The starting design is an antibody Fv aimed at a PqqD family protein from Tyzzerella sp. An114.

Target: MGRYDKGVCGVKIKEGFFLHEMGNDNVVITAGDAAEIFTGMLRLNDTGVFLWKLLENNPTLDYIIDAFVDEYDVDREIAKEDVLKYIDILRSVGGLEE

Starting design: VH: QVQLQQSGAEVKKPGESLKISCKGSGYNFTGYPIGWVRQMPGKGLEWMGIIYPLDGLTRYSPSFQGQVTISADKSISTAYMQWSSLKASDTAMYYCARDAQLQTSPFITLFNSSFAIWGQGTMVTVSS VL: DIQMTQSPSTLSASVGDRVTITCRASQSYIILLAWYQQKPGKAPKLLIYQITYKVSGVPSRFSGSESGTEFTLTISSLQPDDFATYYCQQVTSYPPTFGQGTKLEIK

Co-folded model of the target and the binder:
Amino acid sequence: MGRYDKGVCGVKIKEGFFLHEMGNDNVVITAGDAAEIFTGMLRLNDTGVFLWKLLENNPTLDYIIDAFVDEYDVDREIAKEDVLKYIDILRSVGGLEE
Amino acid sequence: QVQLQQSGAEVKKPGESLKISCKGSGYNFTGYPIGWVRQMPGKGLEWMGIIYPLDGLTRYSPSFQGQVTISADKSISTAYMQWSSLKASDTAMYYCARDAQLQTSPFITLFNSSFAIWGQGTMVTVSS
Amino acid sequence: DIQMTQSPSTLSASVGDRVTITCRASQSYIILLAWYQQKPGKAPKLLIYQITYKVSGVPSRFSGSESGTEFTLTISSLQPDDFATYYCQQVTSYPPTFGQGTKLEIK
Repeated sequence: MGRYDKGVCGVKIKEGFFLHEMGNDNVVITAGDAAEIFTGMLRLNDTGVFLWKLLENNPTLDYIIDAFVDEYDVDREIAKEDVLKYIDILRSVGGLEE
Repeated sequence: QVQLQQSGAEVKKPGESLKISCKGSGYNFTGYPIGWVRQMPGKGLEWMGIIYPLDGLTRYSPSFQGQVTISADKSISTAYMQWSSLKASDTAMYYCARDAQLQTSPFITLFNSSFAIWGQGTMVTVSS
Repeated sequence: DIQMTQSPSTLSASVGDRVTITCRASQSYIILLAWYQQKPGKAPKLLIYQITYKVSGVPSRFSGSESGTEFTLTISSLQPDDFATYYCQQVTSYPPTFGQGTKLEIK
């Protein structure tokens, strides 16, 4: 099984990472066992929330990129770069199932 | 300008309660976690815990779990630390601090207790 | 908890010296680390985050590096303003822990 950036494996959010949408503020924090992994907070803008909600369905990387391009009408190479950076931040805090 | 203004020094006796405050100004208070750091006289820095003011979720170092209460009132941009019964060993400087904004993309920002903004500190002295 | 052990505990040096302060993690682990400077009676000041990245306004003589579980703060040419206590802090794992500090004193 390869890495998520190979486009053949789904990308999955680790159990215990939760999105909280409160007015104009959107944050991901941890609860339960995940709080032992990550002690910080991730702040998401509306586009970040869109990507998070796609991730909740264990999509492939290509699916995420295609959905982003479709929703925001942006160049696919720019979309890929930005989506990969978003995913890399999630990986850095232990927010993805490996 | 971004500031954290802490309440003034306290002189207390063992067994007394105390609540100290940390008021944030010059930024969106609910957008950033607030951490608390203890420094005993002549000693190093100790991470005590953190609060996410948006929903009031708190996390404590195991060393401080059950010893203090961290809270926030986002309507007045203020975080608090409380003791129900002070001990002489609680004598220390207490800092509140706000996270640096780290590792960003166009859509996501990381906060991990790398503290860029600090209050001036509240000295708490507990003695008979 | 990941313990961070700093060395030396106290360092005496002269203006112009090159100094190094070392922080070692108790576990073999990927560590994100911050460095702080604290002067007497003042709050700590963040110098370096994510091991090597300087906060805006921090002088170029300060640098951070890593090798395995060992992390180093270097001051290439010590200035009078640099006499202070320095702390590392790991920020990867709960709880984020500080080293015990290194006091840099004038010789």

Residues are numbered sequentially along each chain. All structures and binding effects here are computed, not measured.

Heavy-chain CDR-H3 runs along the target's M41–N45 stretch, pairing backbone to backbone and reaching the helix that bears Y86. CDR-H2 lies against target M22, D25 and I29, while light-chain CDR-L3 meets target T39. Each variant is built on, and compared with, the best design so far: the working design.

## Variant 1

Heavy-chain L57 touches target I29, F107 sits among target T47, L51, F68, D82 and Y86, and T109 pairs with target R43's backbone. Does L57I/F107S/T109Q make the association less stable?

Prediction: Yes, far less stable, with no reliable pose. Serine probably leaves the phenyl ring's pocket empty, though the other edits may contribute.

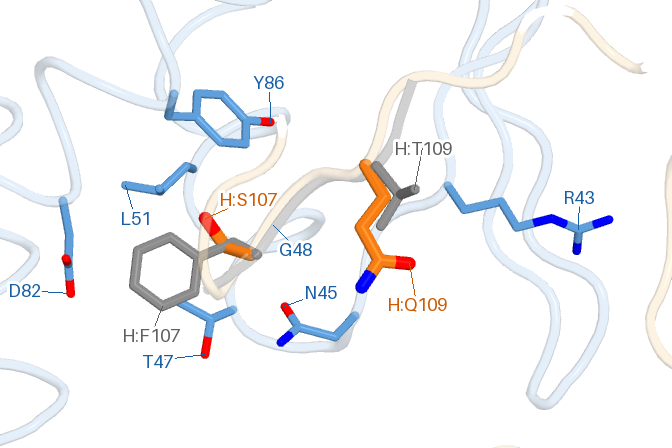
Heavy-chain F107S/T109Q near target R43, L51 and Y86, with old side chains gray, new ones orange and target residues blue. Throughout, dashed lines are the polar contacts of just the one model drawn; some don't hold up in repeat predictions, and the text doesn't count them.

## Variant 2

Heavy-chain D55 touches target M22, heavy-chain P106 touches target D82, and light-chain P96 touches target T39. Is binding worse or better with heavy-chain D55V/P106K and light-chain P96L?

Prediction: Better, most likely. K106 keeps the backbone hydrogen bond to target N45 and adds a salt bridge to D82. V55 meets target H20, L96 stays on T39, and heavy-chain N28 and S113 gain hydrogen bonds to target D25 and T39. The charge pair is a plausible but unisolated cause. This becomes the working design.

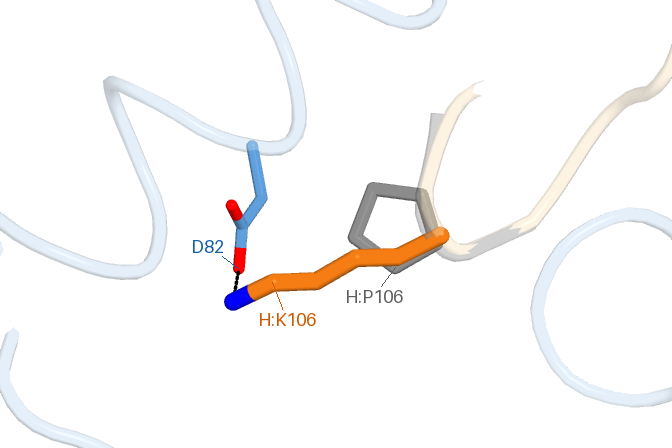
Heavy-chain P106K beside target D82.

## Variant 3

Heavy-chain Y32 rests on target R43, F107 fills its pocket, and L110 contacts target F38, L42 and V93. Keep, cut or indifferent on Y32W/F107T/L110I?

Prediction: Cut; modelled binding worsens. T107 keeps its backbone bond but loses target L51, F68 and D82, and the neighboring K106 salt bridge disappears. W32 only grazes R43, while I110 adds target I89. An underfilled pocket seems the likeliest cost.

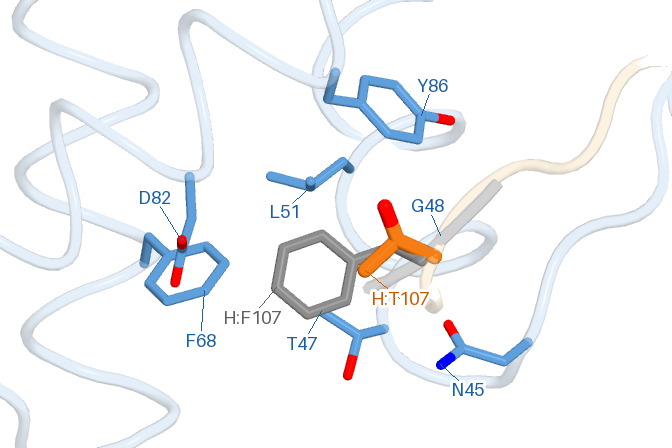
Heavy-chain F107T among target T47, L51, F68 and Y86.

## Variant 4

Heavy-chain L54 contacts target M22, D25 and V27, heavy-chain F111 covers target M41 and R43, and light-chain S93 touches target E36. Does heavy-chain L54M/F111G with light-chain S93H destabilize the complex?

Prediction: Yes, greatly. M54 adds target H20 and E21, and H93 hydrogen-bonds to E36's backbone, but G111 retains only its backbone pairing with M41. Losing the ring and loosening the loop probably outweigh the gains.

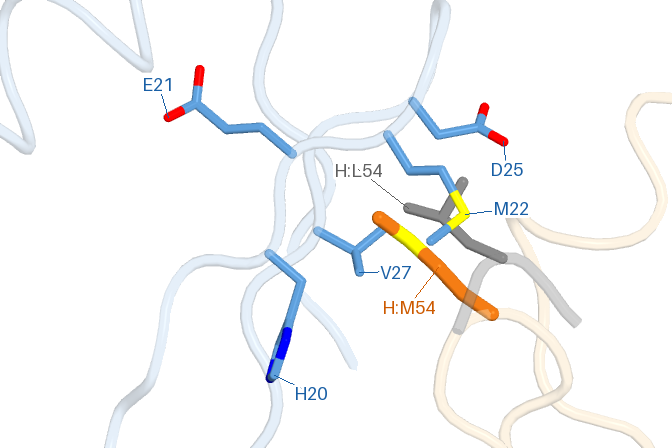
Heavy-chain L54M near target H20, M22, D25 and V27.

## Variant 5

Heavy-chain S105 brushes target Y86 and I89, K106 pairs with target D82, and L110 sits against target F38, L42 and V93. Does binding get worse or better with S105V/K106N/L110F?

Prediction: Much worse, most likely, and the pose is uncertain. Asparagine cannot form the salt bridge, and phenylalanine may crowd a site that accommodates leucine.

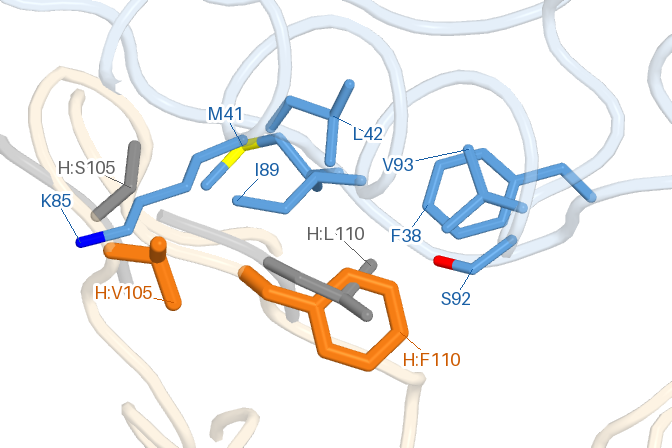
Heavy-chain S105V/L110F near target F38, L42, I89 and V93.

## Variant 6

Heavy-chain R59 hydrogen-bonds to target T30's backbone, and Q101 grazes target R43. What is the call on R59E/Q101F: keep, cut or indifferent?

Prediction: Cut; computed binding falls sharply, leaving no dependable pose. Glutamate cannot donate a hydrogen bond to a backbone carbonyl as arginine can, though the bulk of F101 could also be responsible.

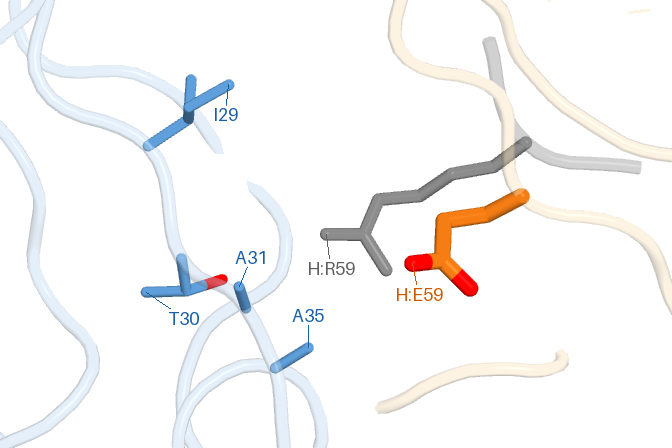
Heavy-chain R59E near target I29, T30 and A31.

## Variant 7

Heavy-chain P33 lies on target M41, and F107 reaches target L51, F68 and Y86. Does P33H/F107K make the association less stable?

Prediction: Yes, much less, and no trustworthy pose emerges. Despite nearby target D82, lysine probably pays heavily for entering a largely nonpolar pocket. H33 may also crowd M41.

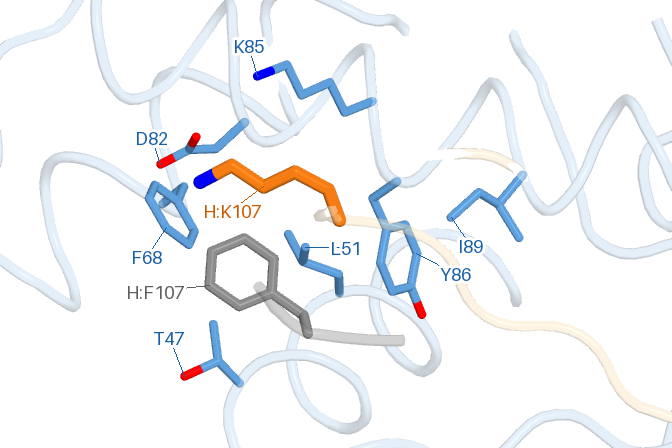
Heavy-chain F107K, overlaid on the earlier pose, among target L51, F68, D82 and Y86.

## Variant 8

Heavy-chain I108 nestles among target L42, L44, Y86, I89 and L90. Is binding worse or better with I108L?

Prediction: Most likely neither. Leucine touches the same residues, and heavy-chain L110 picks up target I89. This hydrophobic site apparently accepts either isomer. The working design retains I108.

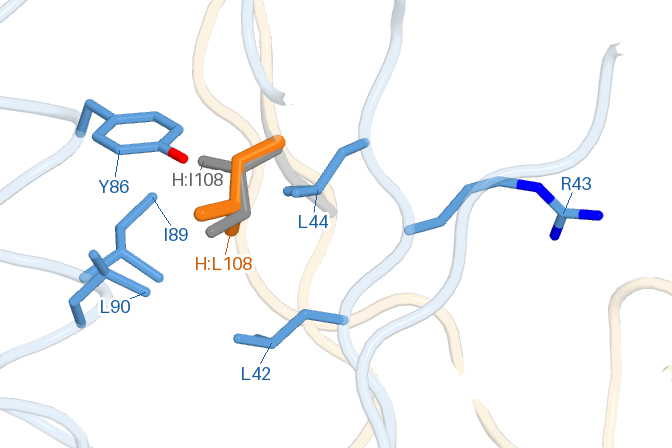
Heavy-chain I108L among target L42, L44, Y86, I89 and L90.

## Variant 9

Light-chain S93 rests against target E36. Keep, cut or indifferent on S93M?

Prediction: Indifferent; modelled binding is flat. Methionine only skims target E36 and T39, and heavy-chain S113 loses its bond to T39's side chain. The longer residue seems to find no pocket, and S93 stays.

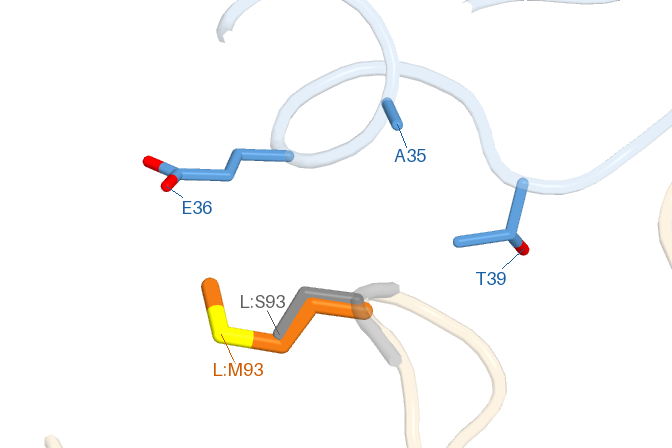
Light-chain S93M near target A35, E36 and T39.

## Variant 10

Heavy-chain I108 occupies the site around target L44 and L90, while S113 hydrogen-bonds to target T39's backbone and side chain. Does I108M/S113T destabilize the association?

Prediction: Yes, it becomes less stable. M108 keeps the same neighbors, but T113 loses the bond to T39's backbone. That loss, or methionine's greater flexibility, could explain the decline.

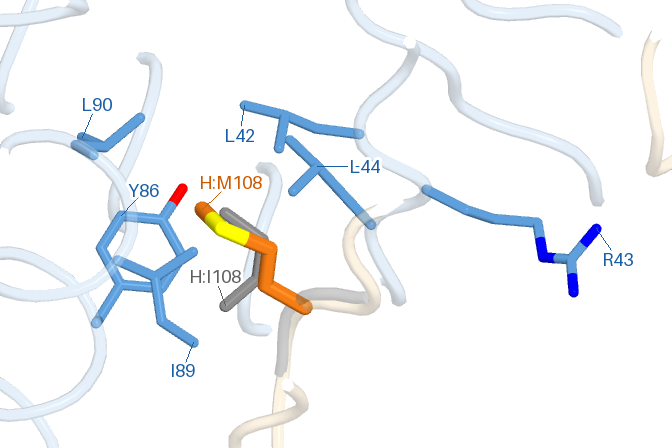
Heavy-chain I108M among target L42, L44, Y86 and L90.

## Variant 11

Heavy-chain F111 lies across target M41 and R43, while light-chain Y29 has no lasting target contact. Does binding get worse or better with heavy-chain F111Y and light-chain Y29K?

Prediction: Better, most likely. Y111 preserves the ring's contacts and backbone pairing, and K29 forms a salt bridge with target E36. Heavy-chain Y32 replaces Y52 against M41, and S113 loses its bond to T39's side chain. The new charge pair may drive the gain, although the edits are not separated. Both enter the working design.

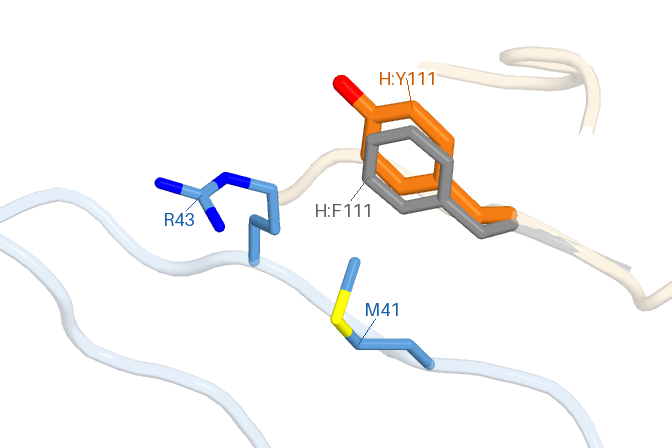
Heavy-chain F111Y beside target M41 and R43.

## Variant 12

Heavy-chain G31 hydrogen-bonds through its backbone to target R43. Should G31Y be kept or cut, or does it make no difference?

Prediction: Cut; expected binding weakens. Tyrosine leans on R43 but gives up the hydrogen bond. Heavy-chain Y32 loses target M41 and R43, and N28 loses target D25. Despite gains elsewhere, the added bulk appears to unseat CDR-H1.

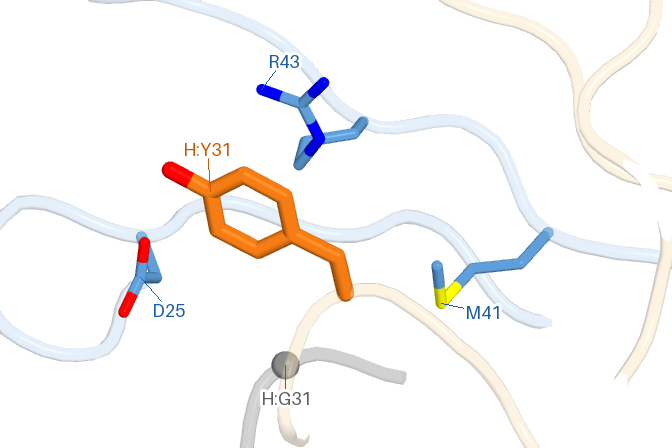
Heavy-chain G31Y near target D25, M41 and R43.

## Variant 13

Light-chain S93 touches target E36, and Y94 rests on target T39 and hydrogen-bonds to its backbone. Does S93T/Y94P make the complex less stable?

Prediction: Yes, stability drops. T93 gains a bond to E36's backbone, but P94 loses the one to T39, and light-chain K29 loses its salt bridge. Proline, which has no hydrogen-bond donor and restricts the backbone, may reshape this edge of the interface.

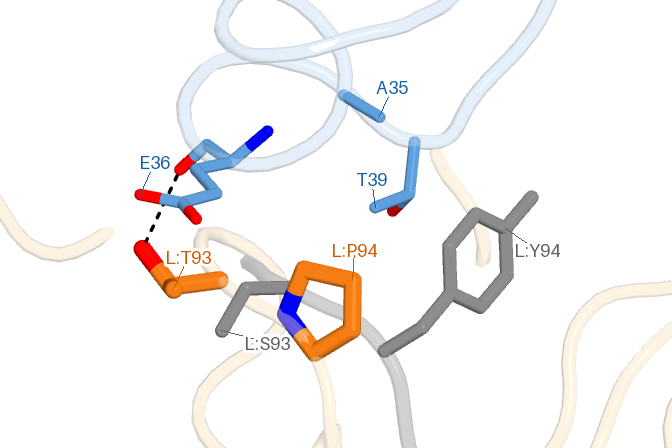
Light-chain S93T/Y94P near target A35, E36 and T39.

## Variant 14

Heavy-chain L54 covers target M22, D25 and V27, and light-chain V91 bonds through its backbone to target T39. Is binding worse or better with heavy-chain L54N and light-chain V91I?

Prediction: Far worse, most likely. I91 keeps its bond, but N54 loses M22, and heavy-chain N28 and G31 lose their hydrogen bonds to the target. A polar amide probably suits the M22/V27 patch poorly, though I91 may share the blame.

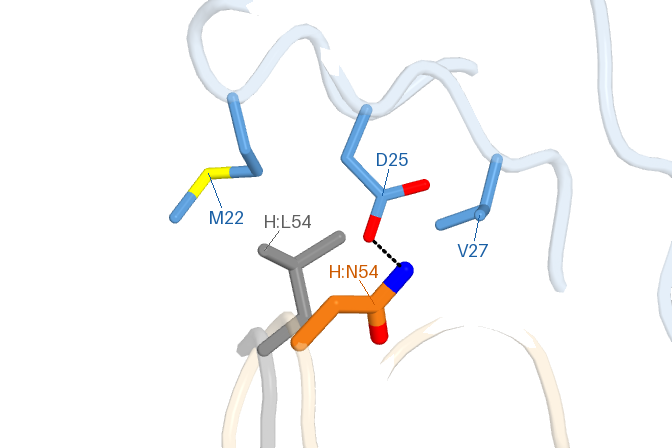
Heavy-chain L54N beside target M22, D25 and V27.

## Variant 15

Heavy-chain Y32 contacts target M41 and R43, and I108 sits between target L44 and the Y86 helix. Keep, cut or indifferent on Y32F/I108P?

Prediction: Cut; computed binding worsens greatly, and no pose is convincing. Y32F removes only a hydroxyl, so proline is the stronger suspect: it fills less space and could distort the backbone pairing on either side.

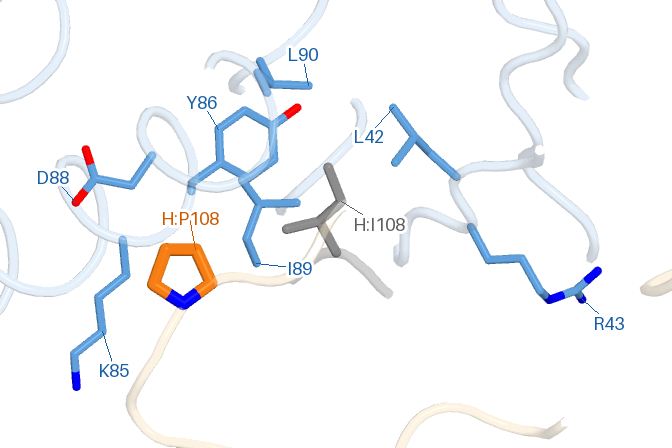
Heavy-chain I108P, overlaid on the earlier pose, near target L42, Y86, I89 and L90.

## Variant 16

Heavy-chain N28 hydrogen-bonds to target D25. Does N28T make the association less stable?

Prediction: Yes, it does. Threonine makes only glancing contact with target D25 and R43, and heavy-chain Y32 slips off R43. The shorter side chain apparently cannot reproduce the amide's bond.

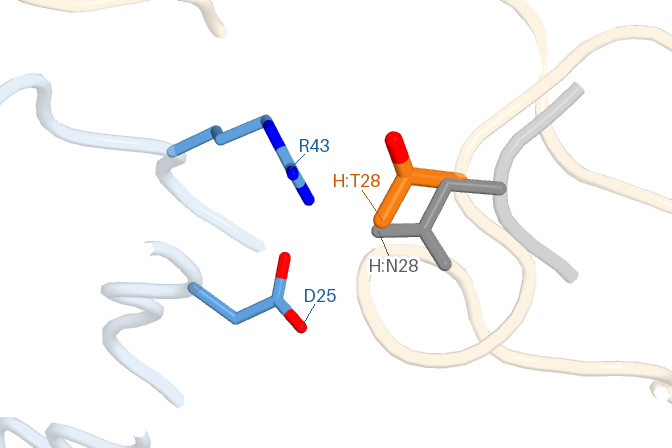
Heavy-chain N28T near target D25 and R43.

## Variant 17

Heavy-chain N112 lightly touches target G40. Does binding get worse or better with N112D?

Prediction: Better, most likely. Aspartate still only brushes G40, while heavy-chain S113 regains its bond to target T39's side chain. That bond comes and goes regardless of outcome, so the contacts do not explain the gain well. D112 joins the working design.

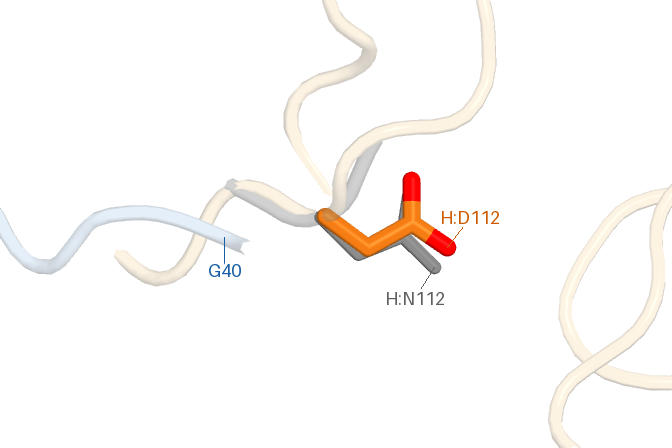
Heavy-chain N112D beside target G40.

## Variant 18

Heavy-chain I108 contacts target L42, L44, Y86, I89 and L90, Y111 covers target M41 and R43, and D112 skims target G40. Keep, cut or indifferent on I108D/Y111F/D112F?

Prediction: Cut; modelled binding is far weaker, with no settled pose. Burying aspartate among hydrophobic residues is the likeliest cause. F111 is tolerated in earlier designs, but replacing D112 may add to the cost.

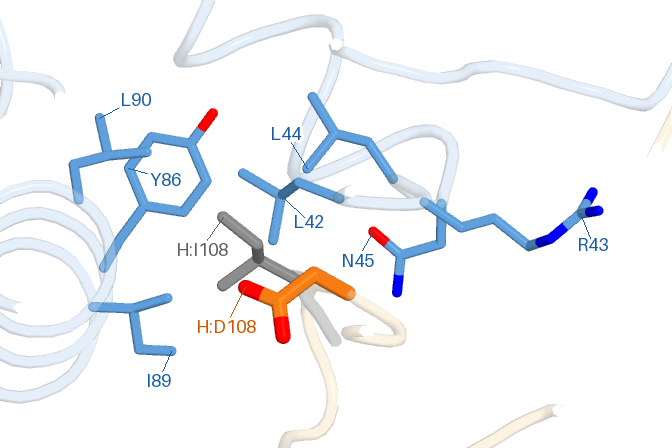
Heavy-chain I108D among target L42, L44, Y86 and L90.

## What the target wants

The best design is variant 17, carrying heavy-chain D55V/P106K/F111Y/N112D and light-chain Y29K/P96L. It has a confidently modelled interface and is predicted to bind far better than the start.

Final design: VH: QVQLQQSGAEVKKPGESLKISCKGSGYNFTGYPIGWVRQMPGKGLEWMGIIYPLVGLTRYSPSFQGQVTISADKSISTAYMQWSSLKASDTAMYYCARDAQLQTSKFITLYDSSFAIWGQGTMVTVSS VL: DIQMTQSPSTLSASVGDRVTITCRASQSKIILLAWYQQKPGKAPKLLIYQITYKVSGVPSRFSGSESGTEFTLTISSLQPDDFATYYCQQVTSYPLTFGQGTKLEIK

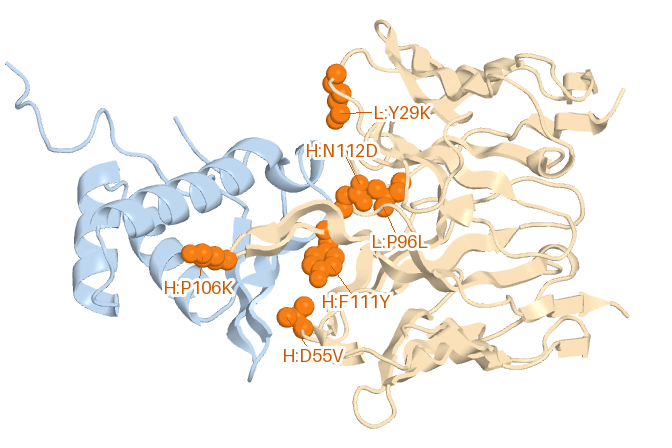
The final complex, with the target pale blue, the binder pale orange and side chains changed from the start as orange spheres.

The predictions favor a heavy-chain CDR-H3 that pairs with the backbone of target M41, R43 and N45 and anchors itself with hydrophobic side chains. That means phenylalanine at 107 for the L51/F68/Y86 pocket, isoleucine or leucine at 108, leucine at 110, and an aromatic ring at 111 over M41 and R43. Heavy-chain L54 covers the target's M22/V27 patch.

Around this core, the predictions favor lysines at heavy-chain 106 and light-chain 29, facing target D82 and E36, though each arrives with other edits. Single edits support heavy-chain N28 for its bond to target D25, G31 beside target R43, and D112 for unclear reasons. Heavy-chain R59 and light-chain Y94 supply hydrogen bonds to the target's backbone that appear worth preserving.

The changes to avoid, mostly inferred from combined edits, are small or charged residues at heavy-chain 107, proline or aspartate at 108, glycine at 111 and asparagine at 54. Bulk at heavy-chain 31 is also predicted to weaken binding.